# Antibody variants against a transcriptional regulator

The target is a transcriptional regulator: MTEKSYAEMTEQELREEIARLKEKARKAEQLGIVNEYAVYERKATMAAAYLIDPGTIVKGELYRIDGAPGEFFKVEYLKGRFAWGYRLGGERFEEALPISILLPMKAGK

Starting antibody Fv, with each chain numbered sequentially: VH: QVQLVQSGAEVKKPGASVKVSCKASGYTSIDDLMHWVRQAPGQGLEWMGYIFPYAGTTKYNEKFKGKATMTSDTSASTAYMELSSLRSDDTAVYYCARSEGVSFYFPYWGQGTTVTVSS VL: DIVMTQSPSTLSASVGDRVTITCKASQSISNYLAWYQQKPGKAPKLLISDASKLQSGVPSRFSGSGSGTEFTLTISSLQPDDFATYFCQQDKKDPLTFGQGTKLEIK

In silico complex, binder last:
């Protein structure tokens, strides 16, 4: 049980929490407990979104998606630590992605 | 204003390959996709797929996987589509068409390239 | 694949007539439908996007309506330049698919 929300944590506290969640995910994977693995990975992803300044995510820009090579996401707007938008191709369906999985198209920018 | 200019008509024998080019001029955006659309004589339009020139990634209509190969040369603002192992039923007009962003309707079309496959 | 079915396949009409072309989708495509005009030997020209959004430079006598599975293109007063083949296209889902076309002929 965390006593703090991710929004209340310092950068150091967030990094420690992410490391703890990733270790729990690794243990769940070793034991073949797929649902717990998925829960810990999603929590780690969400915690990581609080390490990112939402102002660095640009509306109307295209991003790569961490864990989905060859897929791209066009941001329409932000709501909290989520970017709402559309994947390039496939089905036109608005979805929300944590900003922590949005990777820039160009490195070092 | 975007303009799309395609390479000229081609006449090929069965079994040959053909490479059609589509050069874009005017406003260039890294977010824009280049699509290819086929129209056989007297028939409707078939979407073949697209290339995302910035990343070099492609998506093919399953019907044309193995037949068509889409590439691009970003420095020349040119997309290419190569058709391999041509057959008489590959005879068609081939269009490039450009979409904007995540909307896949086509405000911009090339003039078309007629490919004729005959013995 | 989403099948797009147009009706009628051929339509004979006179200058000044009001004409309507129908397009049906095999499943819901929301409003993600475009209309094109094509003349012989020419590339298609986009008329309408998102079911009803008239494109820049397209005469206001063209209009589109519909959502879900049924859509219409209407020409309120047919002009000589409007004799052509018309296609609908869904952009809801890959693969993109077109209707088979409606040929609009002079009576």

All structures and binding outcomes here are computed, and none has been tested experimentally.

## 1. Heavy-chain L33->N

What happens when a polar amide replaces this CDR-H1 leucine?

Prediction: With L33->N, the modelled interface deteriorates. Leucine rests against target L88, whereas the asparagine variant cannot be placed reliably. A hydrophobic partner probably suits L88 better. The starting antibody remains the working design.

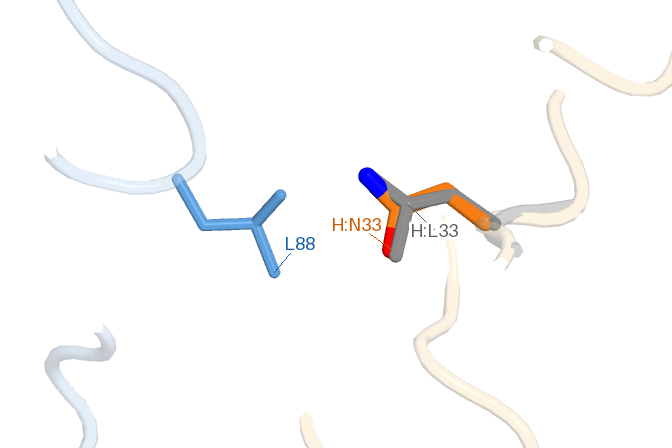
Heavy-chain L33->N near target L88, overlaid on the earlier pose, with the old side chain gray, the new one orange and the target blue. Here and below, any dashes link polar atoms that lie close in one sampled model; the text goes by what most predictions agree on, which may be fewer bonds.

## 2. Heavy-chain V102->E

How does glutamate fare in place of this CDR-H3 valine?

Prediction: V102->E sharply reduces predicted binding and is dropped. Valine nestles against target K74, Y86 and L88, while the variant has no dependable binding geometry. Despite the nearby lysine, burying a charge against these side chains is probably costly.

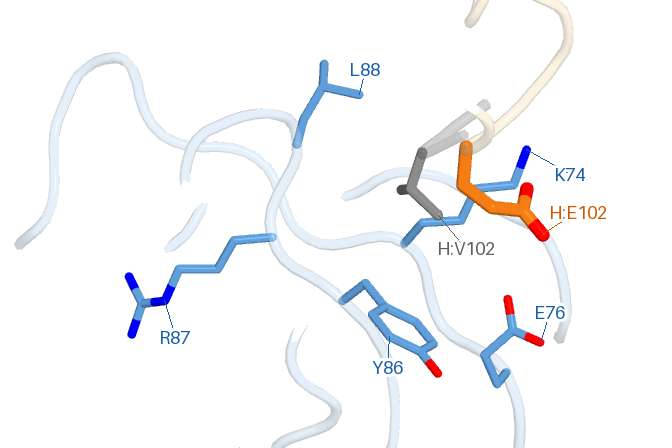
Heavy-chain V102->E, overlaid on the earlier pose, near target K74, E76, Y86 and L88.

## 3. Heavy-chain V102->D

Does a shorter acid behave differently?

Prediction: The modelled interface deteriorates severely with V102->D too. No reliable arrangement emerges to replace valine's packing. Together, the two acids suggest that this patch disfavors negative charge, and valine stays.

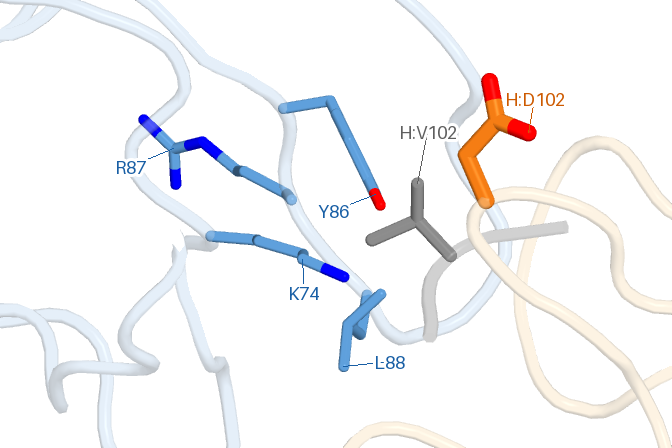
Heavy-chain V102->D beside target K74, Y86, R87 and L88.

## 4. Heavy-chain S103->L

What follows from making this CDR-H3 serine larger and hydrophobic?

Prediction: Predicted binding is reduced by S103->L, so serine is retained. Its hydroxyl hydrogen-bonds to target R92, while the leucine variant's placement is uncertain. Leucine may fit poorly here, but the contacts do not establish the cause.

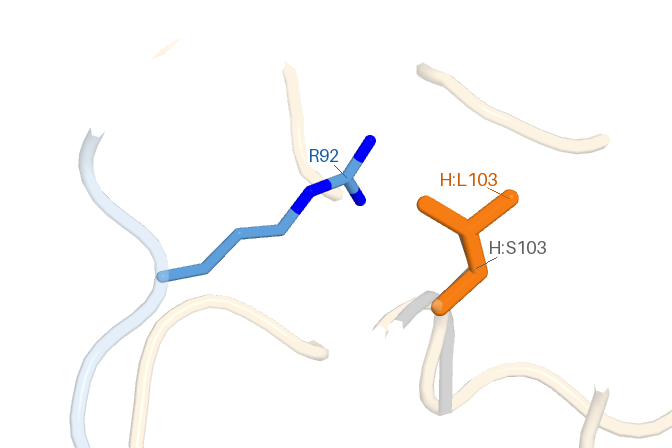
Heavy-chain S103->L beside target R92.

## 5. Heavy-chain F104->L

What does exchanging an aromatic ring for leucine do in CDR-H3?

Prediction: F104->L greatly improves the modelled interface and enters the working design. Both residues lie against target G89. The backbone of heavy-chain V102 gains a hydrogen bond to target R92, which loses its bond to heavy-chain S103 and its salt bridge to light-chain D50. Heavy-chain F52 also loses contact with target M105.

The smaller leucine may fit the target's glycine loop more comfortably, although these contacts alone do not explain so large a gain.

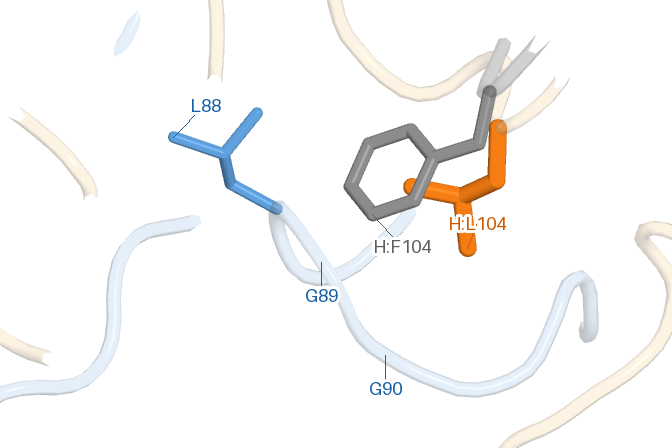
Heavy-chain F104->L beside target L88, G89 and G90.

## 6. Heavy-chain S103->K

How does lysine fare next to the target's arginine?

Prediction: S103->K leaves predicted binding essentially unchanged and is not adopted. Serine only grazes target R92 in the working design. Lysine lies against that arginine, but the backbone hydrogen bond from heavy-chain V102 disappears, so the effects may cancel.

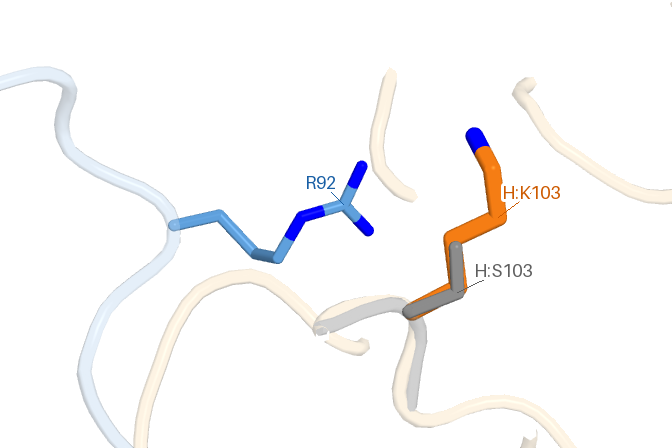
Heavy-chain S103->K near target R92.

## 7. Light-chain D94->P

What is the effect of proline at this CDR-L3 position?

Prediction: Predicted binding is improved, and D94->P joins the working design. Aspartate, which initially bonded to target G90, has no persistent contact by this stage, whereas proline settles against G90. Heavy-chain T57 regains contact with target F72, and light-chain D50 recovers its salt bridge to target R92. Meanwhile, heavy-chain V102 loses its contacts with target L88 and R92.

Proline's ring may steady CDR-L3 while offering a compact surface to the glycine.

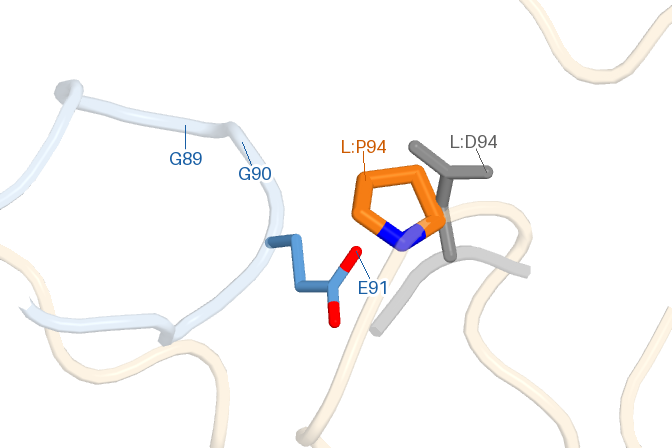
Light-chain D94->P beside target G89, G90 and E91.

## 8. Light-chain Y32->E

What happens when CDR-L1 presents an acid to target R92?

Prediction: The modelled interface deteriorates with Y32->E, so tyrosine stays. Glutamate keeps tyrosine's packing against R92 and adds a salt bridge, while heavy-chain V102 regains contact with target L88. However, light-chain D50 and D91 both lose their bridges to R92. The new acid seems to compete with existing partners, trading two bridges for one.

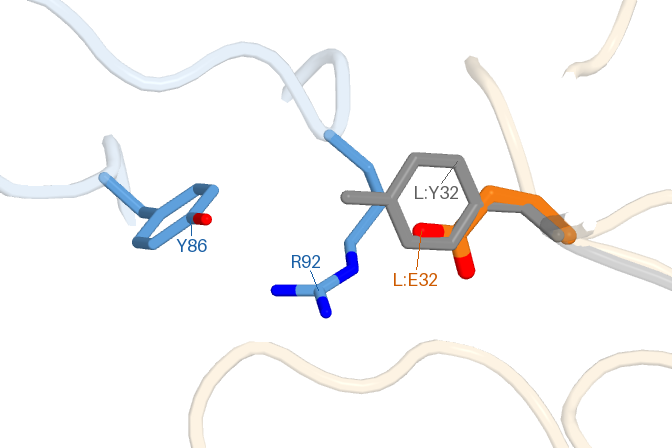
Light-chain Y32->E near target Y86 and R92.

## 9. Heavy-chain Y50->W

Does a larger aromatic ring matter at this CDR-H2 position?

Prediction: Y50->W makes little difference to predicted binding, and tyrosine is kept. Either residue touches target G89 and hydrogen-bonds to its backbone. Both offer a flat ring with a hydrogen-bond donor, which probably makes them interchangeable here.

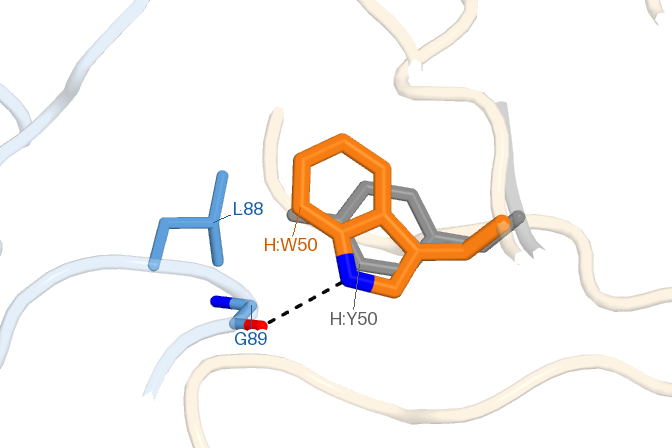
Heavy-chain Y50->W beside target L88 and G89.

## 10. Heavy-chain S103->Q

How does a longer, neutral polar side chain compare with serine?

Prediction: The modelled interface holds steady under S103->Q, which is not carried forward. In the current working design, serine again hydrogen-bonds to target R92. Glutamine replaces that bond with packing, apparently an even exchange.

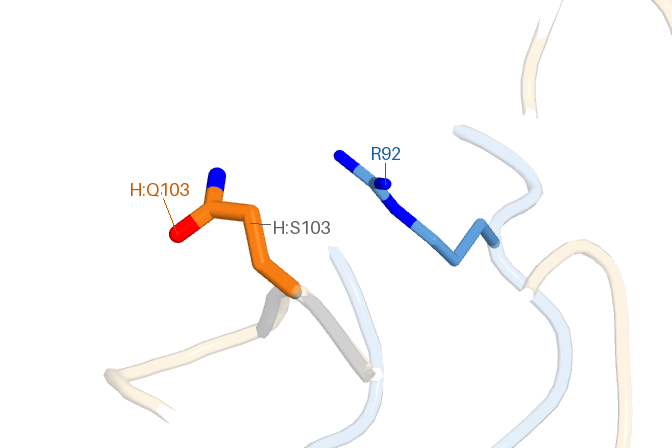
Heavy-chain S103->Q next to target R92.

## 11. Heavy-chain K59->T

What comes of replacing this CDR-H2 lysine with a short, uncharged residue?

Prediction: Predicted binding is about the same with K59->T, and lysine remains. Lysine merely brushes target G89, and threonine makes no lasting contact. Heavy-chain T57 also loses contact with target F72, suggesting that both interactions are peripheral.

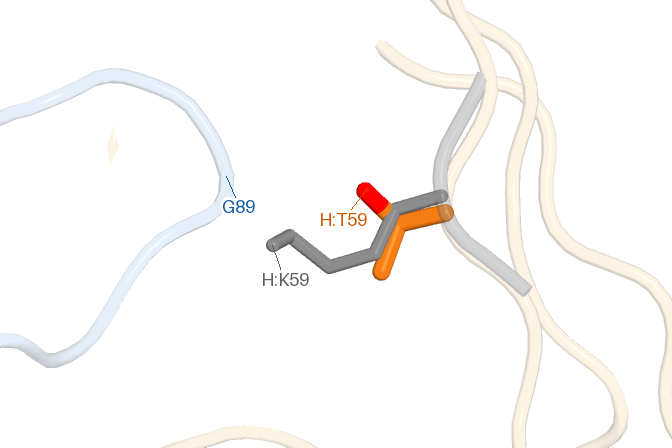
Heavy-chain K59->T near target G89.

## 12. Light-chain K92->W

How does the interface respond to tryptophan in place of this CDR-L3 lysine?

Prediction: K92->W greatly reduces predicted binding and is set aside. Lysine lies along target E91, forms a salt bridge with it, and hydrogen-bonds to the backbone of target R92. Tryptophan touches both residues and preserves a separate backbone-to-backbone bond, but loses lysine's two polar side-chain interactions. Light-chain D50 also loses its bridge to R92. Extra packing apparently cannot compensate.

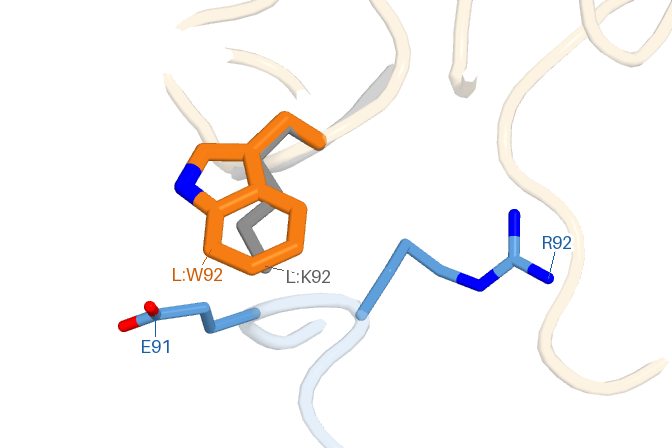
Light-chain K92->W beside target E91 and R92.

## 13. Light-chain Y32->K

What does a positive charge do at this CDR-L1 position?

Prediction: With Y32->K, predicted binding is roughly unchanged, as is the working design. Lysine preserves the packing against target R92 despite their like charges. New packing between heavy-chain D31 and target K74, and between light-chain D91 and target R92, may offset the repulsion. Unlike glutamate, lysine leaves the existing salt bridges intact, but it is not adopted.

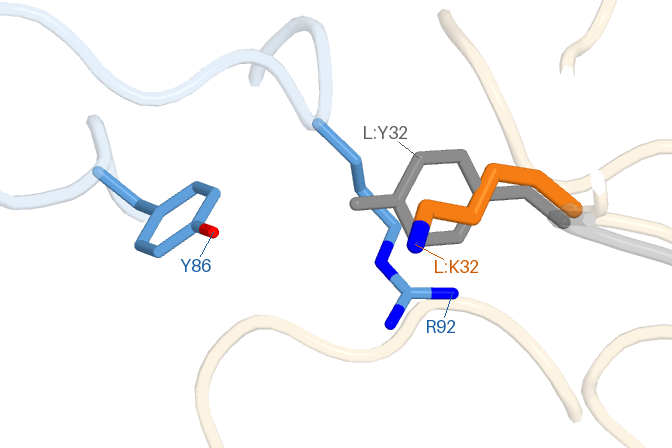
Light-chain Y32->K near target Y86 and R92.

## 14. Light-chain K92->D

What results from reversing the charge opposite target E91?

Prediction: K92->D makes the modelled interface deteriorate, so lysine is kept. Aspartate retains the backbone-to-backbone bond with target R92, but loses lysine's other contacts and puts negative charge beside E91. The contacts of heavy-chain T57 with target F72 and light-chain D50 with target R92 also vanish.

Both replacements point to the value of lysine's polar interactions. Tryptophan's larger penalty may reflect its bulk.

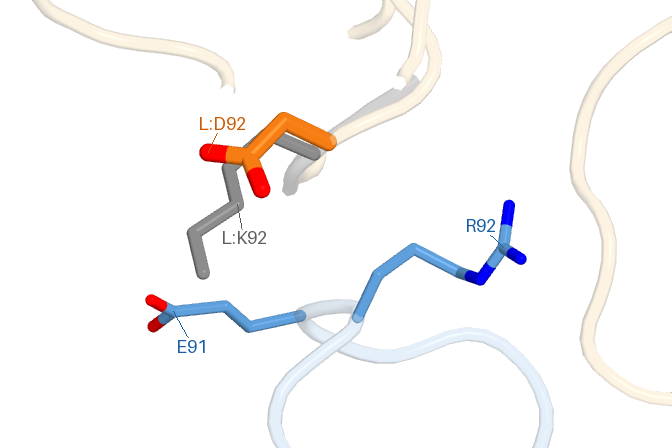
Light-chain K92->D beside target E91 and R92.

## 15. Heavy-chain S103->G

What if this side chain is removed altogether?

Prediction: S103->G leaves the modelled interface about as good as before, and serine stays. Glycine gives up the hydrogen bond and scarcely reaches target R92. Alongside the lysine and glutamine variants, this suggests that the bond is dispensable.

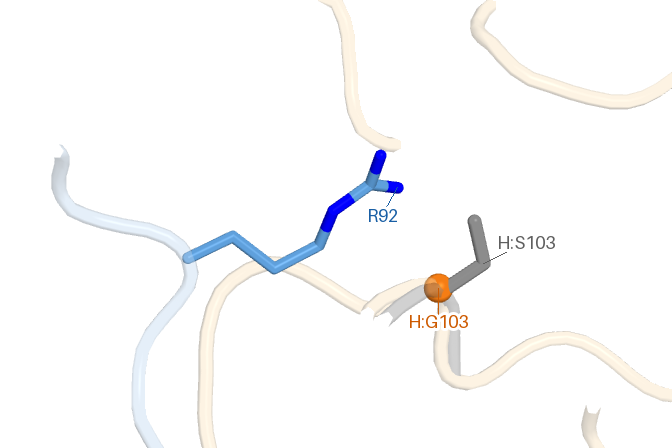
Heavy-chain S103->G near target R92.

## What the target wants from a binder

The best design combines heavy-chain F104->L + light-chain D94->P, and its predicted binding is greatly improved over the start.

Final sequence: VH: QVQLVQSGAEVKKPGASVKVSCKASGYTSIDDLMHWVRQAPGQGLEWMGYIFPYAGTTKYNEKFKGKATMTSDTSASTAYMELSSLRSDDTAVYYCARSEGVSLYFPYWGQGTTVTVSS VL: DIVMTQSPSTLSASVGDRVTITCKASQSISNYLAWYQQKPGKAPKLLISDASKLQSGVPSRFSGSGSGTEFTLTISSLQPDDFATYFCQQDKKPPLTFGQGTKLEIK

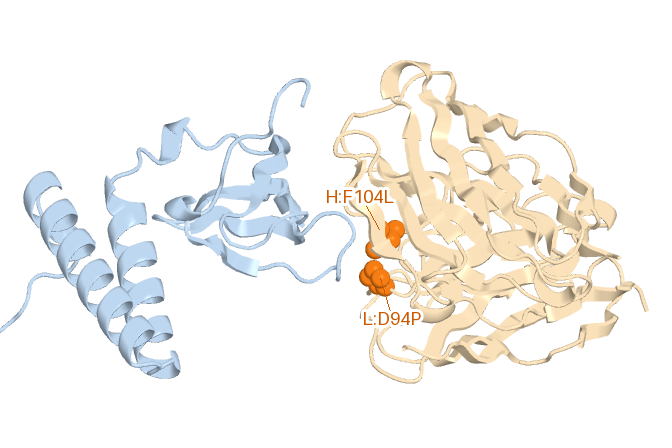
The final complex, with the target pale blue, the binder pale orange, and heavy-chain F104->L + light-chain D94->P as orange spheres.

The predictions favor compact, nonpolar side chains against the target's glycines: heavy-chain L104 at G89 and light-chain P94 at G90. They also favor hydrophobic heavy-chain L33 against target L88, and heavy-chain V102 against target K74 and Y86. Heavy-chain F52 covers target L62, F72, L88 and M105, and heavy-chain D31 pairs with target K74, although neither position is varied.

At the charged end of the loop, the preferred model pairs light-chain K92 with target E91 and surrounds target R92 with light-chain Y32, D50 and D91.

There is predicted latitude for tryptophan at heavy-chain 50, threonine at heavy-chain 59, lysine at light-chain 32, and glycine, glutamine or lysine at heavy-chain 103.

The predictions most strongly disfavor acids at heavy-chain 102 and tryptophan at light-chain 92. They also discourage aspartate at light-chain 92, glutamate at light-chain 32, asparagine at heavy-chain 33 and, at least in the starting antibody, leucine at heavy-chain 103.